Target, a transcriptional regulator from Alcaligenaceae: MEKLKLEALAAYVKAKRGRLTDLAKGLGVSDSYLSQMISGERPMDPTYCVAIEKLTKGKVPRASCRPLDGHVIWSKPVRAPRASMTSEASA

Starting binder, a nanobody: EVQLVESGGGLVQPGGSLRLSCTTSTSISRFNVMGWYRQAPGKQRELVASIFKKGVIVYADSMKGRFTISRDNARNTVFLEMNNLTTEDTAVYYCNAKRLTPSDEEYSYWGQGTQVTVSS

Here is the predicted structure of the unmutated complex.
Amino acid sequence: MEKLKLEALAAYVKAKRGRLTDLAKGLGVSDSYLSQMISGERPMDPTYCVAIEKLTKGKVPRASCRPLDGHVIWSKPVRAPRASMTSEASA
Amino acid sequence: EVQLVESGGGLVQPGGSLRLSCTTSTSISRFNVMGWYRQAPGKQRELVASIFKKGVIVYADSMKGRFTISRDNARNTVFLEMNNLTTEDTAVYYCNAKRLTPSDEEYSYWGQGTQVTVSS
Repeated sequence: MEKLKLEALAAYVKAKRGRLTDLAKGLGVSDSYLSQMISGERPMDPTYCVAIEKLTKGKVPRASCRPLDGHVIWSKPVRAPRASMTSEASA
Repeated sequence: EVQLVESGGGLVQPGGSLRLSCTTSTSISRFNVMGWYRQAPGKQRELVASIFKKGVIVYADSMKGRFTISRDNARNTVFLEMNNLTTEDTAVYYCNAKRLTPSDEEYSYWGQGTQVTVSS
């Protein structure tokens, strides 16, 4: 089966008129392209998930845009603690 | 038709810096996303950084704070500034550009890659 409807993103765009169009503009895609990603008809690329989280100021977490495997994609550790001079924010 | 040419790779000592450039044969305004990926021997190609047409920037977690992506639209060039390099950053670095057609078809274009080697 293809990917499921992205419920968090769907709720975000439904909650306020113009959100779909604003988000699509920020991503550089058409409204239709974004709508297809939300409905599960088109795959949601992980890079777009991160951009969506950033554009929505955290209201739509990146893992919610990939509900089946986001926990794998973004659970990889940053380099070993000894090798890190600073903690990096998640992307 | 579309060509992406990477430059700026090379051999550098740990802790060193490099700046990669990717120049396109066409206006970068044609692309909705441009970015950098890398592939180390025996590993899968992984995202390093992307810049969206409207200015959103994305970094992979492990590169955040050490790498900076930027662009110069007038020169049709995207840059990757890499600082505090370690041997784990050794890889071939590829430029990528994505174009979305009016019929919602996405095309992806890749450069041939530039080698970055971090070795003492």

Both chains are numbered sequentially, without antibody numbering. The site combines helical target residues, including Leu27, Tyr33, Thr47, Tyr48 and Ala51, with loop residues such as Ser30, Arg42 and Asp45. All structures and binding effects here are computed predictions, not experimental results.

Each step mutates the working design, the best binder so far. Residues belong to the binder unless assigned to the target.

## Step 1: Around target Tyr48

Q: Val33 packs against target Tyr48, Glu106 hydrogen-bonds to it, and Phe52 lies against target Leu27, Thr47, Tyr48 and Ala51. What do V33A, F52R and E106K do together?

A: Predicted binding is far weaker, and no reliable pose emerges. Putting a charge into a largely nonpolar patch may be costly, but the three mutations cannot be separated.

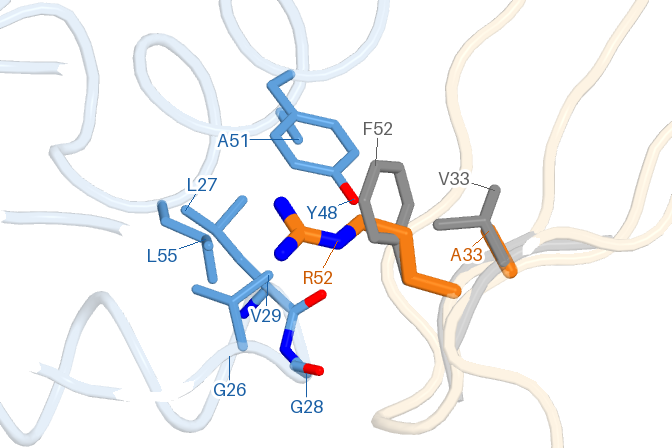
F52R and V33A overlaid on the earlier pose near target Leu27, Tyr48 and Ala51, with old side chains gray, new ones orange and target residues blue. Dashes in these pictures mark polar contacts in a single prediction; a bond that most other predictions lack is treated as absent in the text.

## Step 2: A larger ring

Q: Does F52W alone suit the patch that Phe52 covers?

A: It is predicted to be very harmful, leaving the binder's placement uncertain. Tryptophan is probably too bulky for the space.

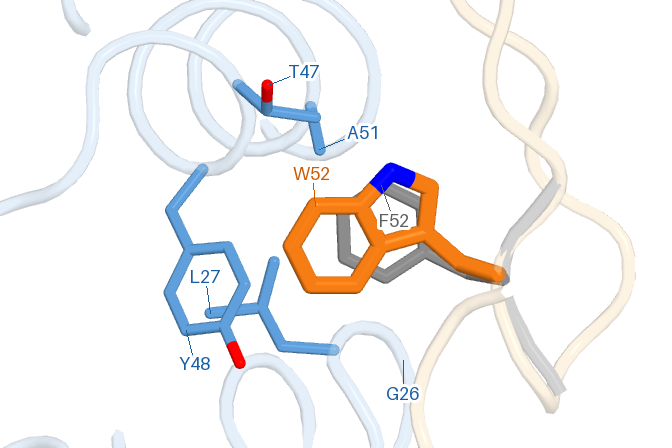
F52W overlaid on the earlier pose, with target Leu27, Thr47, Tyr48 and Ala51.

## Step 3: Position 50

Q: Ser50 in CDR2 only grazes target Thr47. What happens with S50H?

A: The variant ranks worse and has no dependable pose. There may be too little room for a ring.

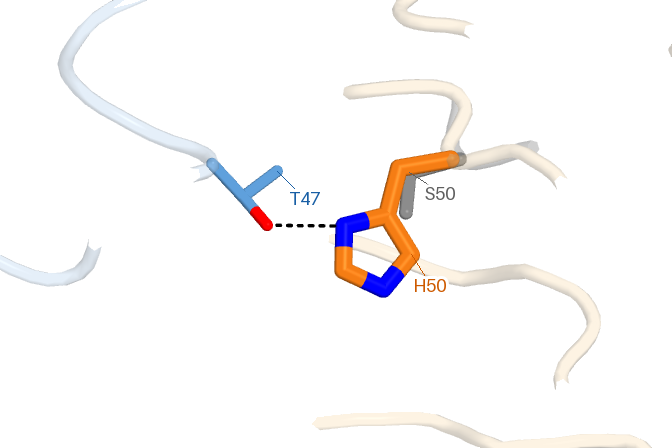
S50H beside target Thr47.

## Step 4: CDR2 and CDR3 together

Q: Val58 touches target Thr47, Val50 and Ala51, and Leu100 touches target Val29 and Tyr33. Asp104 hydrogen-bonds to target Ser30, packs on target Tyr33 and makes a backbone hydrogen bond to target Arg42. How do V58I, L100Y and D104G fare?

A: They are predicted to impair binding severely, with no trustworthy pose. Glycine cannot make a side-chain hydrogen bond and tyrosine may crowd its neighbors, though neither is tested alone.

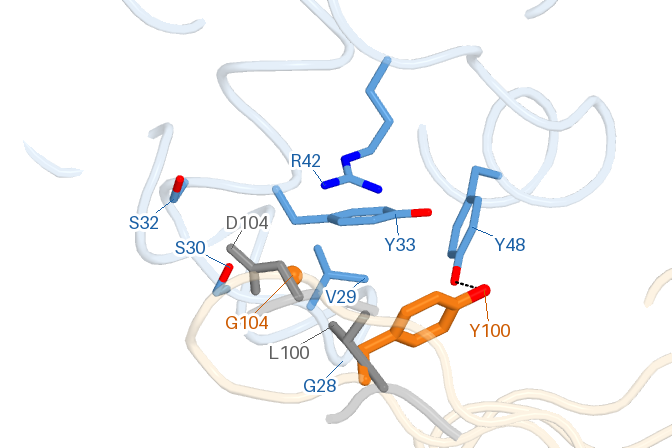
L100Y and D104G near target Val29, Ser30, Tyr33 and Arg42.

## Step 5: More negative charge

Q: Val33 rests on target Tyr48, while Arg99 and Thr101 have no lasting target contact. What follows from V33A, R99E and T101D?

A: Predicted binding is weaker. The pose moves, and none of the new residues holds a steady contact. The lost packing or the added negative charge could be responsible.

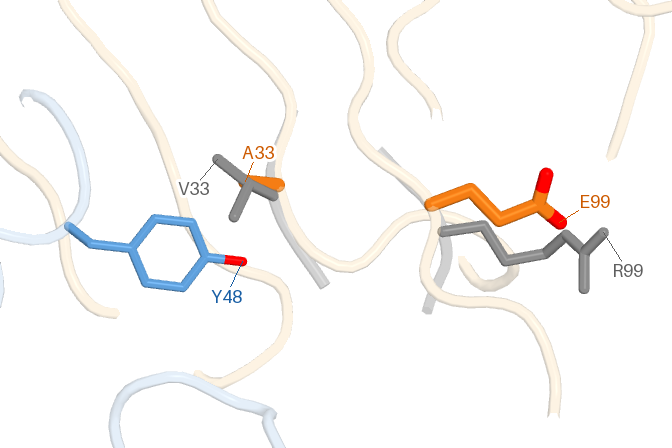
V33A and R99E, with target Tyr48.

## Step 6: Acid to amide

Q: Asp104 engages target Ser30, Tyr33 and Arg42. What does removing its charge with D104Q do?

A: It is predicted to be helpful and joins the working design. Gln104 keeps the same contacts, but the pose shifts. Asn32 gains a hydrogen bond to the backbone of target Leu27, Lys54 packs on target Gly28, and Lys98 forms a salt bridge with target Asp45. The benefit may come from this repositioning.

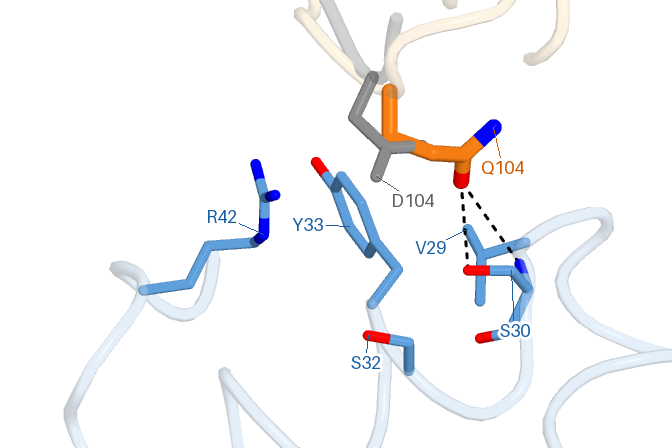
D104Q among target Ser30, Tyr33 and Arg42.

## Step 7: Position 56

Q: Val56 packs against target Ala51 and Leu55. How does the longer side chain of V56L fare?

A: It ranks worse. Leu56 also reaches target Lys54, while the binder's own Lys54 loses contact with target Gly26, and Glu106 no longer sits near the like charge of target Asp45. These mixed changes do not clearly explain the result.

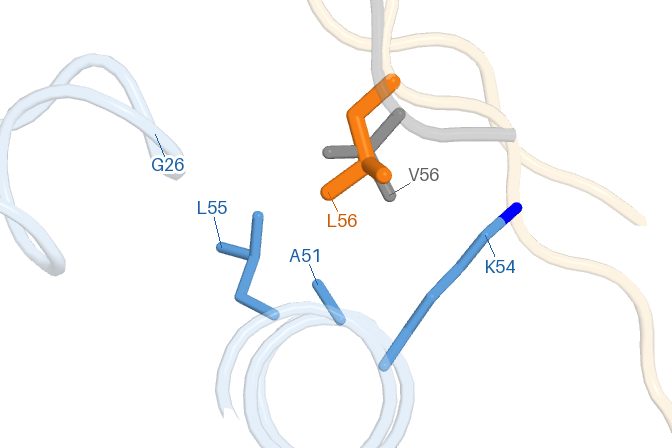
V56L beside target Ala51, Lys54 and Leu55.

## Step 8: Smaller or more polar residues

Q: Phe52 and Leu100 supply nonpolar packing, and Glu106 hydrogen-bonds to target Tyr48 while lying near target Asp45. What do F52L, L100N and E106S do?

A: Predicted binding is much weaker, and the model cannot place the binder with confidence. Thinning both packing contacts plausibly outweighs any relief of charge repulsion.

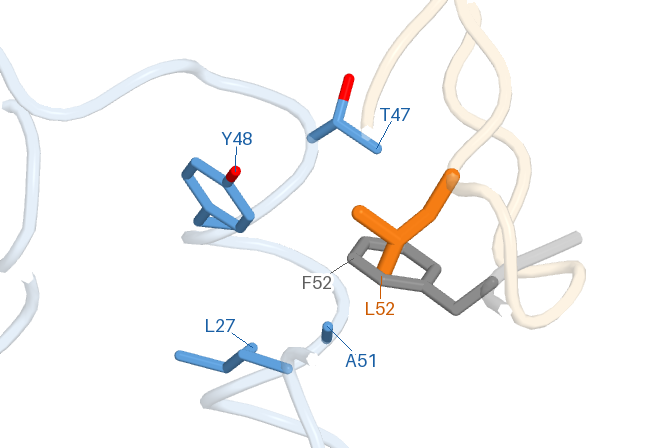
F52L with target Leu27, Thr47, Tyr48 and Ala51.

## Step 9: Two backbone contacts and a leucine

Q: Ile57 makes a backbone hydrogen bond to target Lys54, Tyr59 pairs with the backbone of target Ala89 and Ser90, and Leu100 touches target Val29 and Tyr33. What about I57Q, Y59R and L100F?

A: The combination ranks far worse, without a credible pose. Backbone bonds can survive side-chain changes, so the ring at 100 is a suspect, though an unproven one.

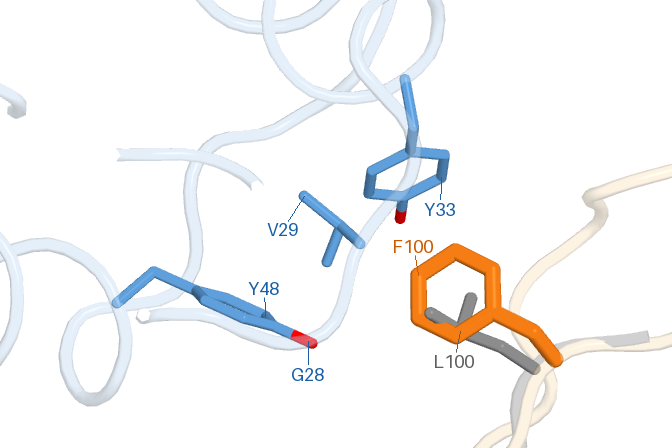
L100F near target Val29 and Tyr33.

## Step 10: Leucine at 52

Q: Phe52 spans target Leu27, Thr47, Tyr48 and Ala51. What does F52L do by itself?

A: It is predicted to be very harmful. Leu52 retains only target Leu27 and Tyr48. In the shifted pose Val58 gains target Thr47, but Asn32 loses target Leu27 and Gly28, and Glu106 loses its hydrogen bond to target Tyr48. Leucine seems too small to replace the flat ring.

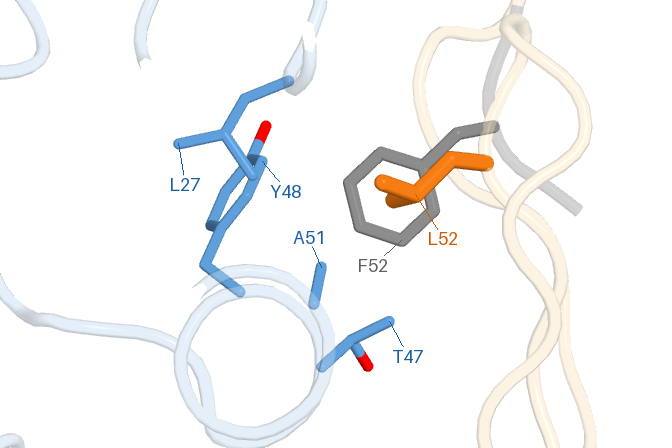
F52L against target Leu27, Thr47, Tyr48 and Ala51.

## Step 11: One more carbon at 58

Q: In the working design, Val58 touches only target Val50. What does V58I change?

A: It is predicted to be harmless, ranking about the same, and is not kept. Ile58 also covers target Thr47 and Ala51, but the pose moves and Lys54 loses target Gly26, perhaps offsetting the gain.

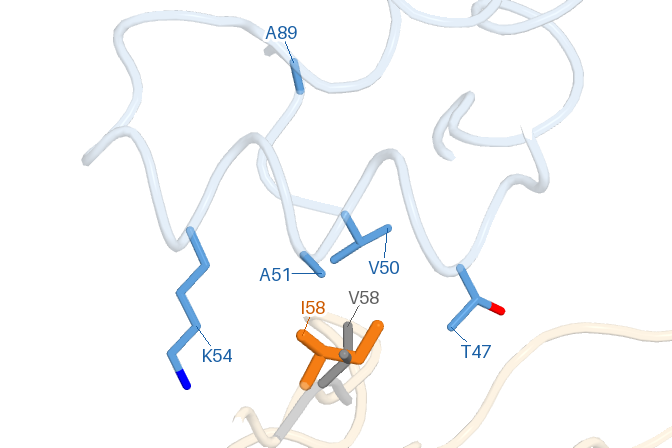
V58I with target Thr47, Val50 and Ala51.

## Step 12: Positions 33, 98 and 100

Q: Val33 packs on target Tyr48, Lys98 pairs with target Asp45, and Leu100 meets target Val29 and Tyr33. How do V33I, K98Y and L100I fare?

A: They are predicted to impair binding greatly, and no convincing pose is found. Tyrosine cannot form the salt bridge, although the two isoleucines may also fit poorly.

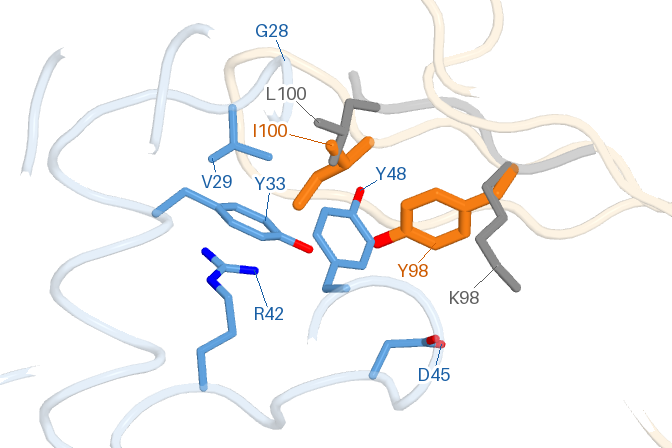
K98Y and L100I overlaid on the earlier pose, near target Val29, Tyr33 and Asp45.

## Step 13: Positions 52, 57 and 106

Q: Phe52 covers its patch, Ile57 bonds through its backbone to target Lys54, and Glu106 bonds to target Tyr48. What comes of F52I, I57Q and E106L?

A: Predicted binding is weaker. Gln57 keeps the backbone bond, Leu106 packs on target Asp45 and Tyr48, and Ile52 holds only target Leu27 and Tyr48. The shifted pose adds contacts for Val33, Lys98 and Ser103, but separates Asn32 from target Leu27, Gly28 and Tyr48. The resemblance to F52L suggests that the missing ring contributes.

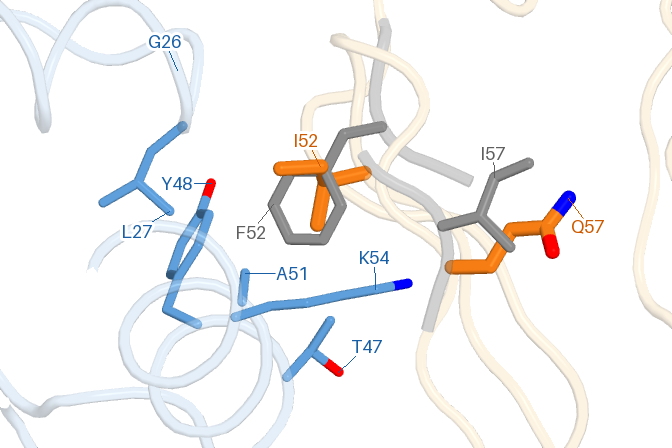
F52I and I57Q near target Leu27, Tyr48, Ala51 and Lys54.

## Step 14: An amide at 54

Q: The binder's Lys54 lies against target Gly26 and Gly28. What does K54N do?

A: It ranks far worse, with the pose left unresolved. A short polar side chain may sit poorly against these glycines, but the contacts do not settle the cause.

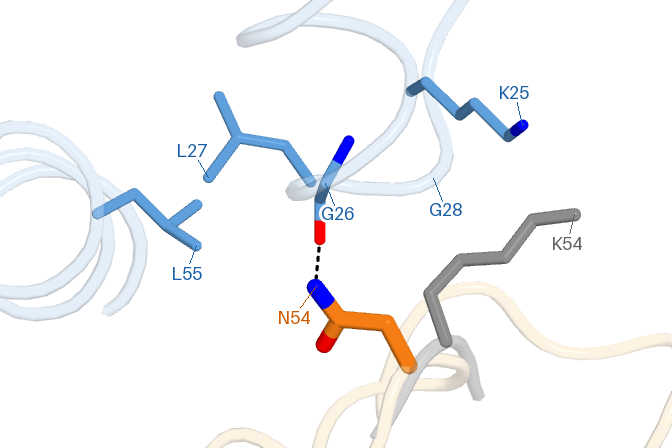
K54N near target Gly26 and Gly28.

## Step 15: Leucine at 58

Q: Val58 packs on target Val50. How does V58L fare?

A: Predicted binding is far weaker, and no reliable pose remains. Since isoleucine is tolerated, shape probably matters: valine and isoleucine branch next to the backbone, whereas leucine branches farther out.

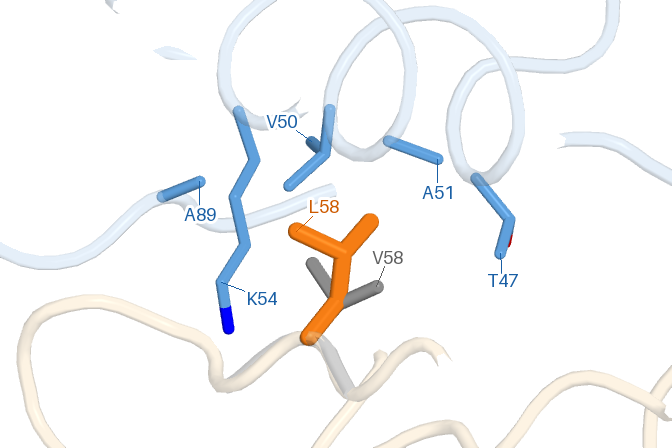
V58L overlaid on the earlier pose, with target Thr47, Val50 and Ala51.

## Step 16: A ring at 56

Q: Val56 sits against target Ala51 and Leu55. What happens with V56Y?

A: It is predicted to be very harmful, leaving the docking uncertain. Tyrosine is likely too large to fit against this helix.

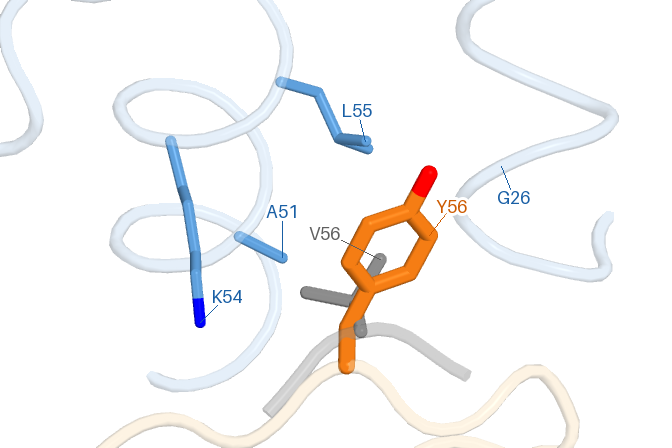
V56Y beside target Ala51, Lys54 and Leu55.

## Step 17: Positions 54, 58 and 104

Q: Lys54 touches target Gly26 and Gly28, Val58 touches target Val50, and Gln104 engages target Ser30, Tyr33 and Arg42. What do K54A, V58I and Q104D do together?

A: They are predicted to improve binding, and all enter the working design. Ala54 keeps target Gly26, Ile58 spans target Thr47, Val50 and Ala51, and Asp104 retains the glutamine's contacts. As the pose shifts, Val33 leaves target Tyr48, Val56 leaves target Ala51, and Glu106 no longer lies near target Asp45.

Broader packing at 58 and less repulsion may help. However, V58I alone is neutral and glutamine earlier outranks aspartate at 104, so the credit goes to the combination.

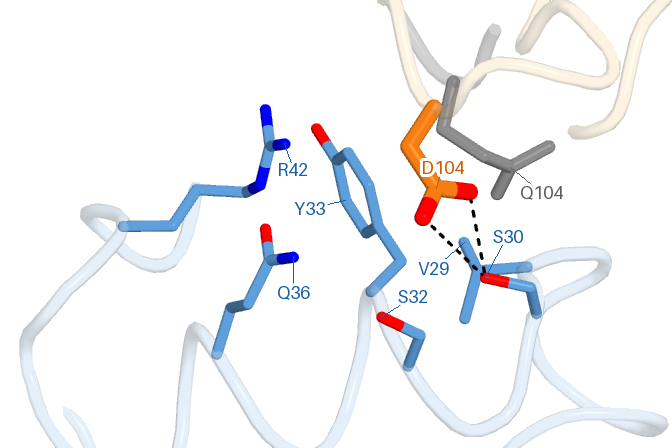
Q104D among target Ser30, Ser32, Tyr33 and Arg42.

## Step 18: Position 56 and CDR3

Q: Val56 now touches only target Leu55, while Glu105 and Ser108 make no steady target contact. What do V56L, E105I and S108N do?

A: The variant ranks better and becomes the working design. Leu56 packs on target Ala51, Lys54 and Leu55, Ala54 loses target Gly26, and Ile105 and Asn108 make no lasting contact. V56L alone ranks worse in step 7, so either the altered surroundings suit leucine or the CDR3 mutations help indirectly.

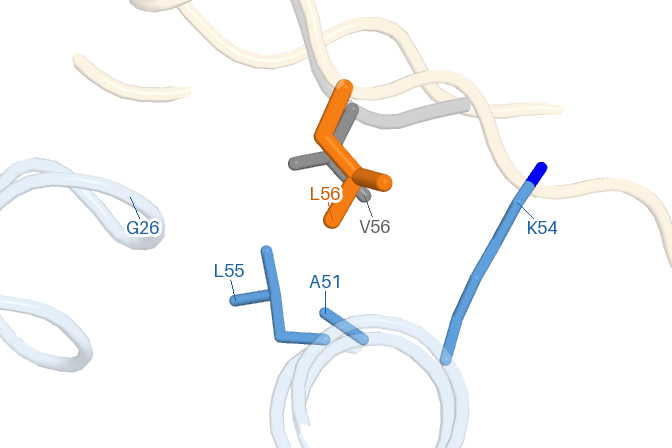
V56L against target Ala51, Lys54 and Leu55.

## The resulting design

The best design overall: EVQLVESGGGLVQPGGSLRLSCTTSTSISRFNVMGWYRQAPGKQRELVASIFKAGLIIYADSMKGRFTISRDNARNTVFLEMNNLTTEDTAVYYCNAKRLTPSDIEYNYWGQGTQVTVSS

It differs from the start by K54A, V56L, V58I, E105I and S108N. It ranks far better, and its interface is predicted with confidence.

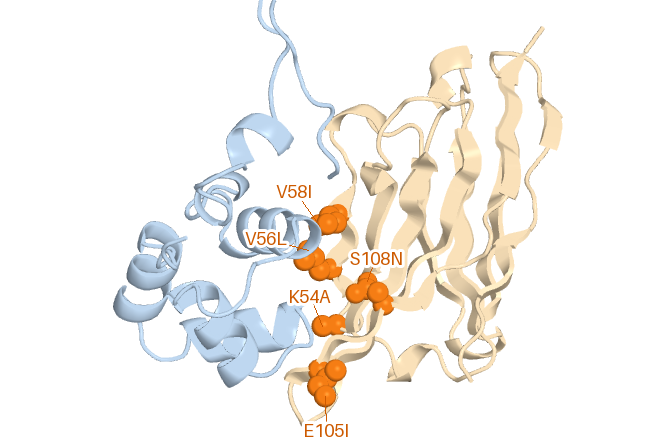
The final complex, with the target pale blue, the binder pale orange and side chains that differ from the start as orange spheres.

## What this target wants

The predictions favor phenylalanine at binder position 52, covering target Leu27, Thr47, Tyr48 and Ala51. Every variant that replaces it ranks worse. Beside it, they favor medium-sized aliphatic residues along the target helix from Thr47 to Leu55: valine or isoleucine at 58, and valine or, in the final setting, leucine at 56. Leu100 packs on target Val29 and Tyr33 and seems worth keeping, although it is only ever mutated alongside other residues.

Polar contacts surround this packing in the final model. Asn32 hydrogen-bonds to target Leu27 and Tyr48, Tyr37 to target Thr47, Glu106 to target Tyr33 and Tyr48, and the Ile57 backbone to target Lys54. Lys98 and Asp61 form salt bridges with target Asp45 and Arg62, respectively. Position 104 accepts aspartate or glutamine, either of which can bond to target Ser30.

The predictions argue against histidine at 50, asparagine at 54, tyrosine at 56 and leucine at 58. They also show that extra contacts do not guarantee stronger predicted binding, so each mutation is best judged in the design that carries it.